Minibinder variants against a Corynebacterium DUF5318 domain-containing protein

Target sequence, possibly one domain of the full protein: MVVYRNEISHQWERRMLLARWHRGSVKRDEICDADFLLVTAARFHGVPAGAPCPICDSEELRVVQWIHGEQLGRMSGTARSTEEIEQIAGTGREVTVHTVEVCPVCRWNHLLKAVTATAG

Starting design, a minibinder of 75 residues: NRIRLSPRQLRRLLRDLMEYAEREGWPVSFVGEIAEGYAEEYLRTGDLDELLRFIEAFADSPEAYEELVRRAQAQ

This is the structural model for those sequences.
């Protein structure tokens, strides 16, 4: 019923950014810039990442599925579960799904994967 | 923090917030989970600021924000 397409991994970009962080060529404030709503979503809607934050070592690192789409109205820019995403896509709407890791302690955040969900 | 809510007033605020979100097309489950999380923190800490900041982010106008808070306070 729902089809996922155009999957793009962002793990390479993440590795390169973390390499720059570890050698001191990027400032913490430049990469620990998650906004209030993203941090809030990670705290209350996110799932544990299963690994510590790569910046501050906190065990609170979370993963959220952040959605966007021209047809989503106020749902755009919110966190949703896979079940909710499939319900939305099943109505014929195109949903861009960003899987994002977010640290609520230091505000590190990075896109891990992007995919588009549509009705089949 | 000048605004304080009893547990009953807080439950009314959450109910009214979720009803507002549904009426305005916001995702009620997303709004509800966050609002309940901040409400639980308020009951532990006495600090309502983060819940109010969240509600203000969803209100379409200062008047809508003020009405949601006023109704909870009035009981």
């Amino acid at each position: 019923m729902v089809v996922y397409r155009n999957e793009i991994s962002h793990q390479w970009e993440r590795r390169m950014l973390l390499a720059r962080w570890h050698r001191g060529s990027v400032k913490r404030d430049e990469i620990c810039d998650a906004d209030f709503l993203l941090v809030t979503a990670a705290r209350f809607h996110g799932v544990p990442a299963g690994a510590p934050c790569p910046i501050c070592d906190s065990e609170e690192l979370r993963v959220v599925q952040w959605i966007h789409g021209e047809q989503l109205g106020r749902m755009s820019g919110t966190a949703r579960s896979t079940e909710e995403i499939e319900q939305i896509a099943g109505t014929g709407r195109e949903v861009t799904v960003h899987t994002v890791e977010v640290c609520p302690v230091c505000r590190w955040n990075h896109l891990l994967k992007a995919v588009t969900a549509t009705a089949g | 923090n000048r605004i304080r809510l009893s547990p009953r007033q807080l439950r009314r605020l959450l109910r009214d917030l979720m009803e507002y979100a549904e009426r305005e097309g916001w995702p009620v489950s997303f709004v509800g989970e966050i609002a309940e999380g901040y409400a639980e923190e308020y009951l532990r800490t006495g600090d309502l600021d983060e819940l109010l900041r969240f509600i203000e982010a969803f209100a379409d106008s200062p008047e809508a924000y003020e009405e949601l808070v006023r109704r909870a306070q009035a009981q």

The site on this DUF5318 protein has two adjoining parts. One is a helical surface made of F36, L37, T40, A41, R43, F44 and H45. The other comprises strand residues W66, T78, A79 and R80, loop residues R74 and M75, and the helical E84. All structures and binding outcomes here are computed, and none has been measured.

In the starting design, the binder's second helix lays F30, I34 and Y38 across the site, flanked by polar contacts from S29 to target E84 and from E41 to target R43. Binder W26 and P27, in the preceding loop, meet the target around R74 and M75, while the third helix covers target F36 and L37. Each variant is made from and compared with the working design, the best so far, which at first is the starting design.

1. The predicted affinity of the E24W and I34V variant comes out behind that of the working design. Binder E24, in the first helix, makes a backbone hydrogen bond with target R74, and I34, in the second, rests against target T40 and F44. The variant cannot be placed on the target with confidence, so its contacts are unknown. Valine may underfill the space at 34, or tryptophan may be awkward at 24, but the two effects cannot be separated. Neither edit is kept.

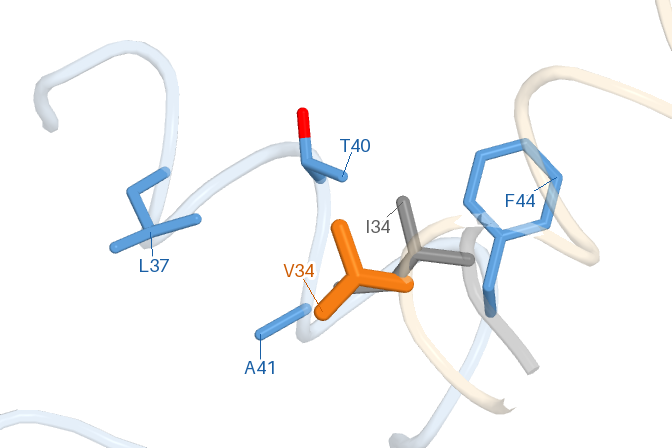
I34V overlaid on the earlier pose, with the old side chain in gray, the new one in orange, and target L37, T40, A41 and F44 in blue. Dashes in these pictures mark polar contacts in a single prediction; the description keeps to bonds found in a majority of the models.

2. P27E leaves the design a weaker binder in the prediction and is dropped. Binder P27 sits in the loop before the second helix, against target M75 and R80. A glutamate might seem a natural partner for that arginine, but no reliable pose emerges to show such a pairing. Proline's compact nonpolar ring and its restraint on the backbone probably matter more here than a complementary charge.

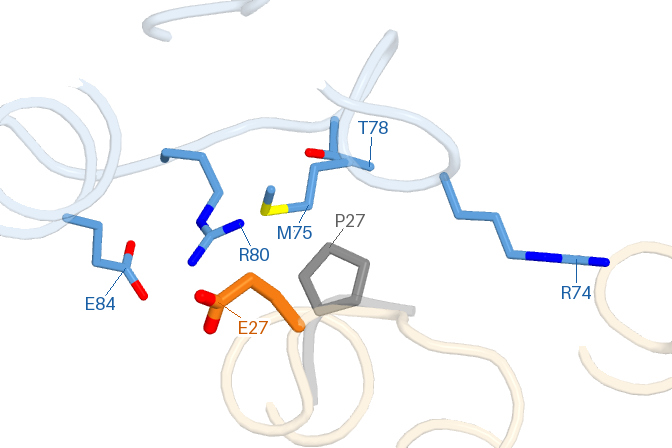
P27E overlaid on the earlier pose, near target R74, M75, T78, R80 and E84.

3. For G37L, the computed verdict is detrimental, and glycine stays. Binder G37 lies in the second helix and only grazes target F44. Leucine generally favors a helix and could add nonpolar contact, but the variant's position on the target is uncertain. One reading is that the helix passes too close to the target to admit a side chain of this size.

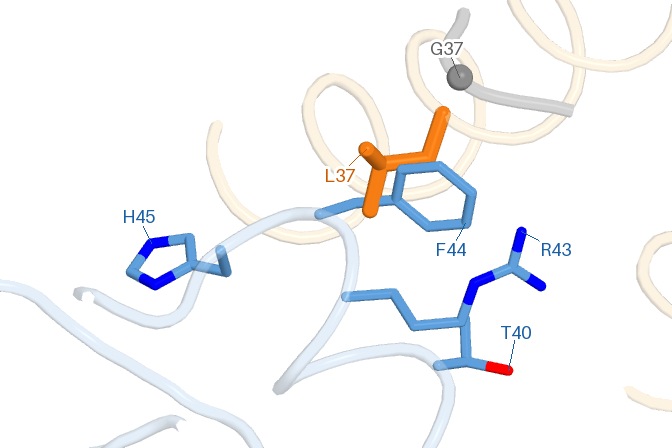
G37L overlaid on the earlier pose, facing target T40, R43, F44 and H45.

4. With I34W, the interface is predicted to bind worse, so the edit is set aside. The binder's isoleucine fits against target T40 and F44, whereas the tryptophan variant has no dependable bound arrangement. The large ring probably crowds the middle of the interface. Together with variant 1, this suggests a preference for isoleucine's size and shape, although valine is not tested alone.

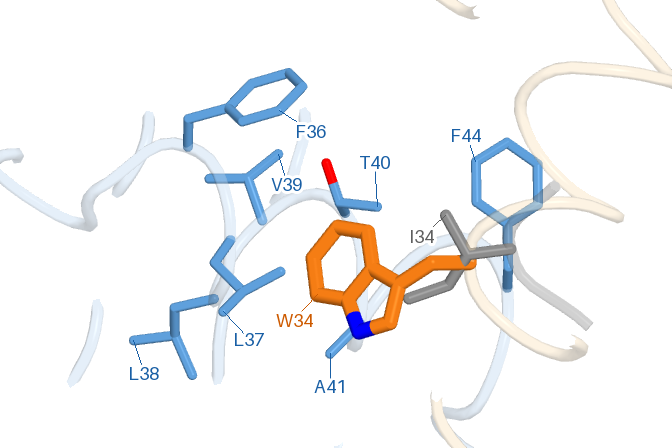
I34W overlaid on the earlier pose, among target residues including F36, L37, T40, A41 and F44.

5. Benchmarked against the working design, E24G ranks about equally for predicted binding. The hydrogen bond from binder position 24 to target R74 survives, as a backbone interaction can when the side chain is removed. Elsewhere, binder E33 gains a hydrogen bond to target H45 without a net benefit. The glutamate side chain at 24 appears dispensable, but the working design stays as it is.

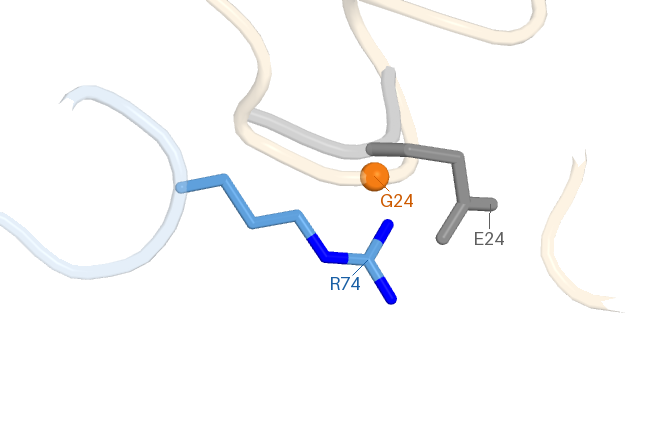
E24G beside target R74.

6. There is reason to expect that R2E and D60T together make binding weaker, and neither is carried forward. Both are binder loop positions: R2 has no lasting contact with the target, while D60 forms a salt bridge with target R74. Neutral threonine cannot preserve that charge pair, which is a plausible cause. However, the variant's placement is unresolved, and the charge reversal at position 2 may also contribute.

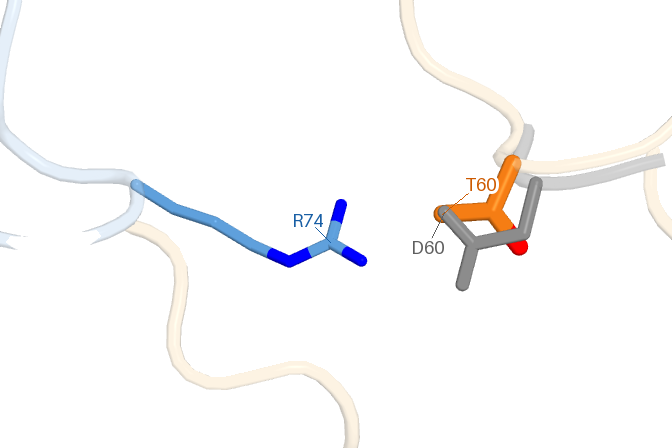
D60T overlaid on the earlier pose, next to target R74.

7. The modelled affinity of the R53F variant falls behind that of the working design, which keeps its arginine. Binder R53, in the third helix, lies against target F36. Pairing two phenylalanines is chemically reasonable, yet it yields no trustworthy complex. Arginine may suit this spot because it can lean on an aromatic ring while keeping its charged end in water.

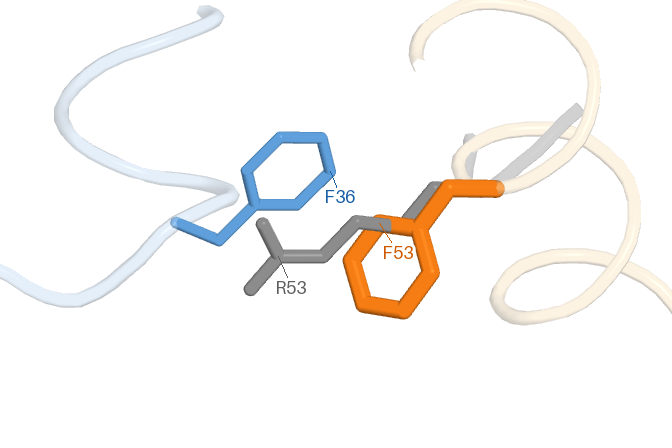
R53F overlaid on the earlier pose, beside target F36.

8. E33F leaves the binder with weaker predicted binding and is not retained. Binder E33, in the second helix, makes only glancing contact with target F44 and H45. Phenylalanine could in principle stack on either ring, but the variant has no well-defined pose. A rigid, bulky side chain may instead hold the helix away from the target.

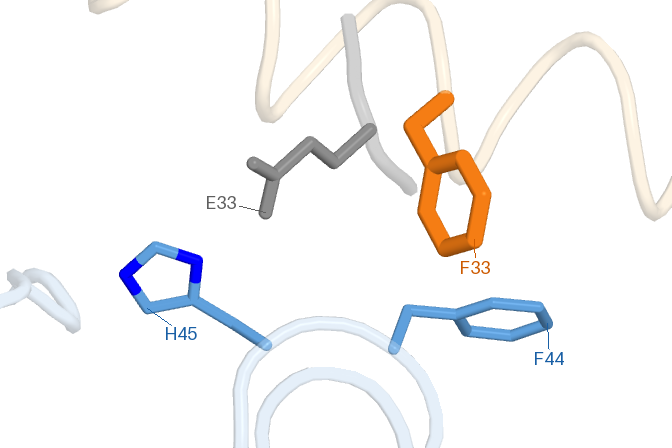
E33F alongside target F44 and H45.

9. The computed verdict on F30D with E41D is detrimental, and both edits are discarded. In the binder's second helix, F30 bridges the two parts of the site through target A41, T78 and A79, and E41 forms a salt bridge with target R43. The new contacts cannot be read reliably. Aspartate at 30 would put a charge where a nonpolar ring packs, and at 41 it keeps the charge but shortens the reach. Either could account for the loss.

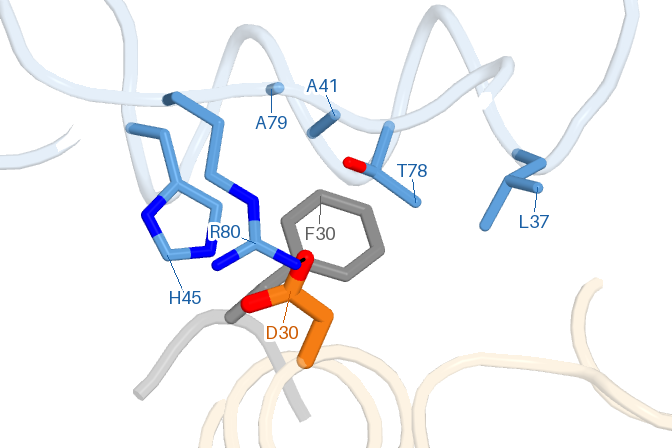
F30D with target L37, A41, H45, T78, A79 and R80.

10. For the E33S variant, the modelled interface binds about as well as before, and the working design is unchanged. Binder S33 makes a hydrogen bond to target H45, where glutamate only brushes F44 and H45. As in variant 5, a hydrogen bond to this histidine brings no evident advantage, perhaps because it merely replaces bonds to water.

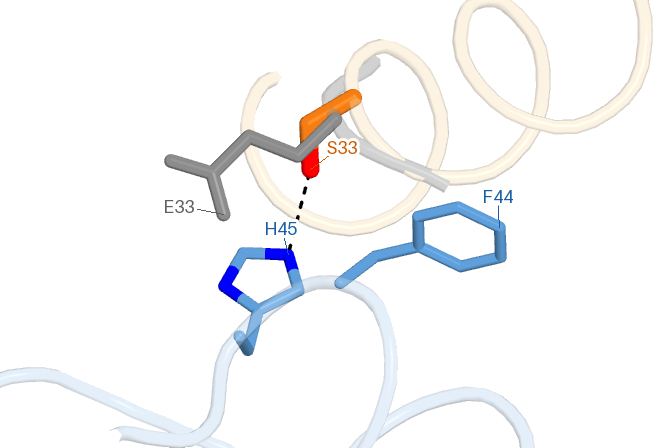
E33S alongside target F44 and H45.

11. Set beside the working design, P27N ranks lower for predicted binding and is dropped. The binder loop gives up the proline that touches target M75 and R80, and no convincing pose results. Since neutral asparagine and charged glutamate both fall behind, the likelier explanation is the loss of proline's shape and rigidity.

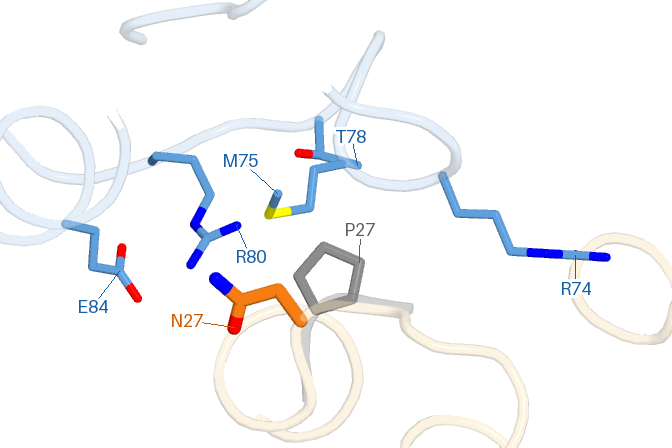
P27N overlaid on the earlier pose, near target R74, M75, T78, R80 and E84.

12. There is reason to expect that E33G makes binding far stronger, and this variant becomes the working design. Glycine itself hardly meets target F44 and H45, much like the glutamate it replaces. The gains appear at its neighbors: binder F30 makes a backbone hydrogen bond with target H45, and binder I34 now packs against the same histidine. Removing the side chain probably lets the second helix settle closer, outweighing glycine's usual cost to helix stability. That fits the series at 33, where phenylalanine is worse than glutamate, serine is level with it and only glycine is better.

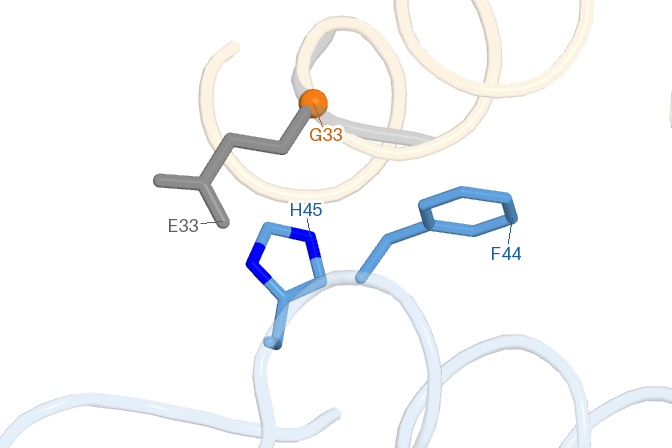
E33G alongside target F44 and H45.

13. The predicted affinity of the Y38L and A57V variant comes out ahead, and both edits join E33G in the working design. In the second helix, binder Y38 contacts target F36, T40 and F44 and hydrogen bonds to T40. Leucine keeps the packing on T40 and F44 but gives up the rest. Position 57, in the third helix, has no steady contact with the target as either alanine or valine. Meanwhile, binder I34 reaches target A41, and binder E50 gains a salt bridge with target R43. The smaller leucine may allow closer seating, or valine may adjust the packing between binder helices; neither edit can be credited alone.

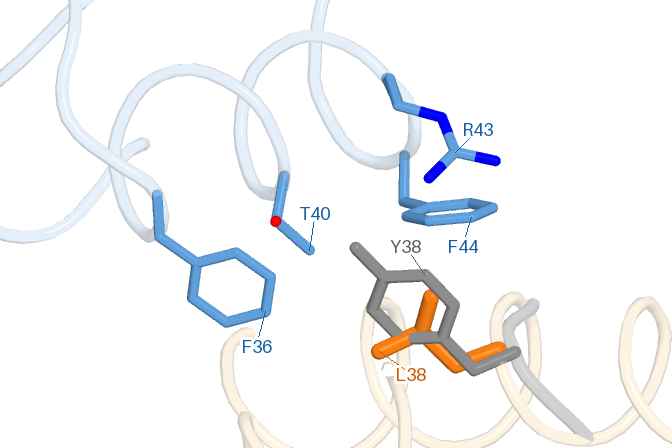
Y38L with target F36, T40, R43 and F44.

14. F54E leaves the design a far weaker binder by prediction and is rejected. Binder F54, in the third helix, covers target F36 and L37, and the glutamate variant finds no reliable placement. Those nonpolar side chains offer a carboxylate nothing in return for shedding its water, so the edit probably both removes useful packing and penalizes close approach.

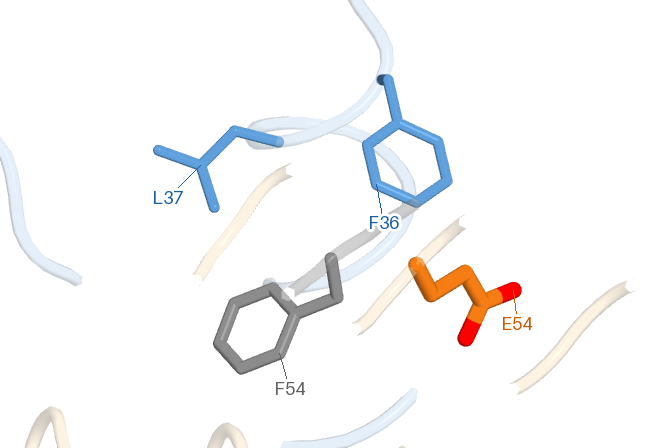
F54E overlaid on the earlier pose, against target F36 and L37.

15. For F30T with E41Q, the computed verdict is strongly detrimental, and neither edit is kept. In the working design, binder F30 touches target L37, A41, H45, T78 and A79 and has its backbone hydrogen bond with H45, while binder E41 pairs with target R43. Threonine is too small to span the ring's surface, and glutamine lacks the charge for a salt bridge. The variant's pose is uncertain and, as in variant 9, the loss cannot be divided between these second-helix positions.

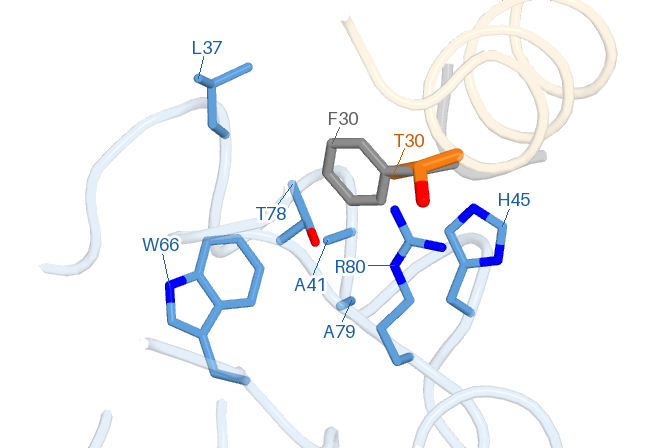
F30T with target L37, A41, H45, W66, T78, A79 and R80.

16. Benchmarked against the working design, F58I ranks higher for predicted binding and is carried forward. Binder position 58, in the third helix, has no persistent target contact before or after. Elsewhere, binder W26 gains contact with target T78, and binder F30 with target W66. Binder P27 recovers the contact with target R80 seen in the starting design, while binder E24 loses its backbone hydrogen bond to target R74. The effect appears indirect, perhaps a repacking within the binder that presents the loop and F30 more closely to the target's strands.

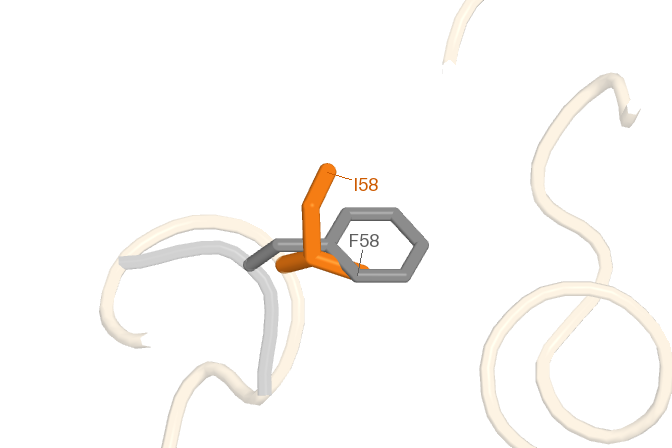
F58I, with no target residue near enough to be drawn.

The best design overall carries E33G, Y38L, A57V and F58I. It ranks far above the starting design for predicted binding, and its interface is modelled with confidence.

Final sequence: NRIRLSPRQLRRLLRDLMEYAEREGWPVSFVGGIAEGLAEEYLRTGDLDELLRFIEVIADSPEAYEELVRRAQAQ

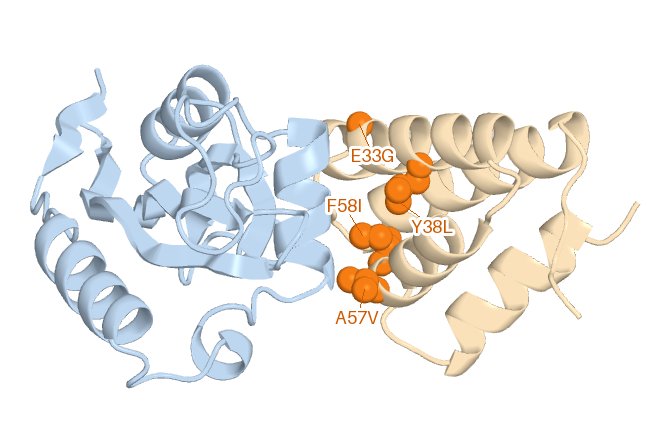
The whole final complex, with the target in pale blue, the binder in pale orange and the side chains that differ from the start as orange spheres.

Against this target, the predictions favor a closely seated, nonpolar center. Binder F30 supplies an aromatic ring between the target's helix and strands, I34 a medium branched side chain against target T40, A41, F44 and H45, and F54 a hydrophobic cover for target F36 and L37. Leucine at 38 and valine at 57 are favored as a pair, and in the final complex they touch target F44 and L37 respectively. Isoleucine at 58 seems to help from behind the interface. Glycine is the preferred residue among those tried at binder positions 33 and 37, where the helix passes target F44.

Around that center, the favored design keeps W26 and a rigid P27 against the target's loop and strand, and R53 on target F36. Binder S29 hydrogen bonds to target E84, and acidic side chains meet the target's arginines, E41 and E50 at R43 and D60 at R74, although no variant isolates the value of these polar contacts. The predictions argue against added bulk at 33, 34 or 37, against replacing P27, against phenylalanine at 53, and against trading the ring at 54 for an acid or, probably, the ring at 30 for a small polar side chain.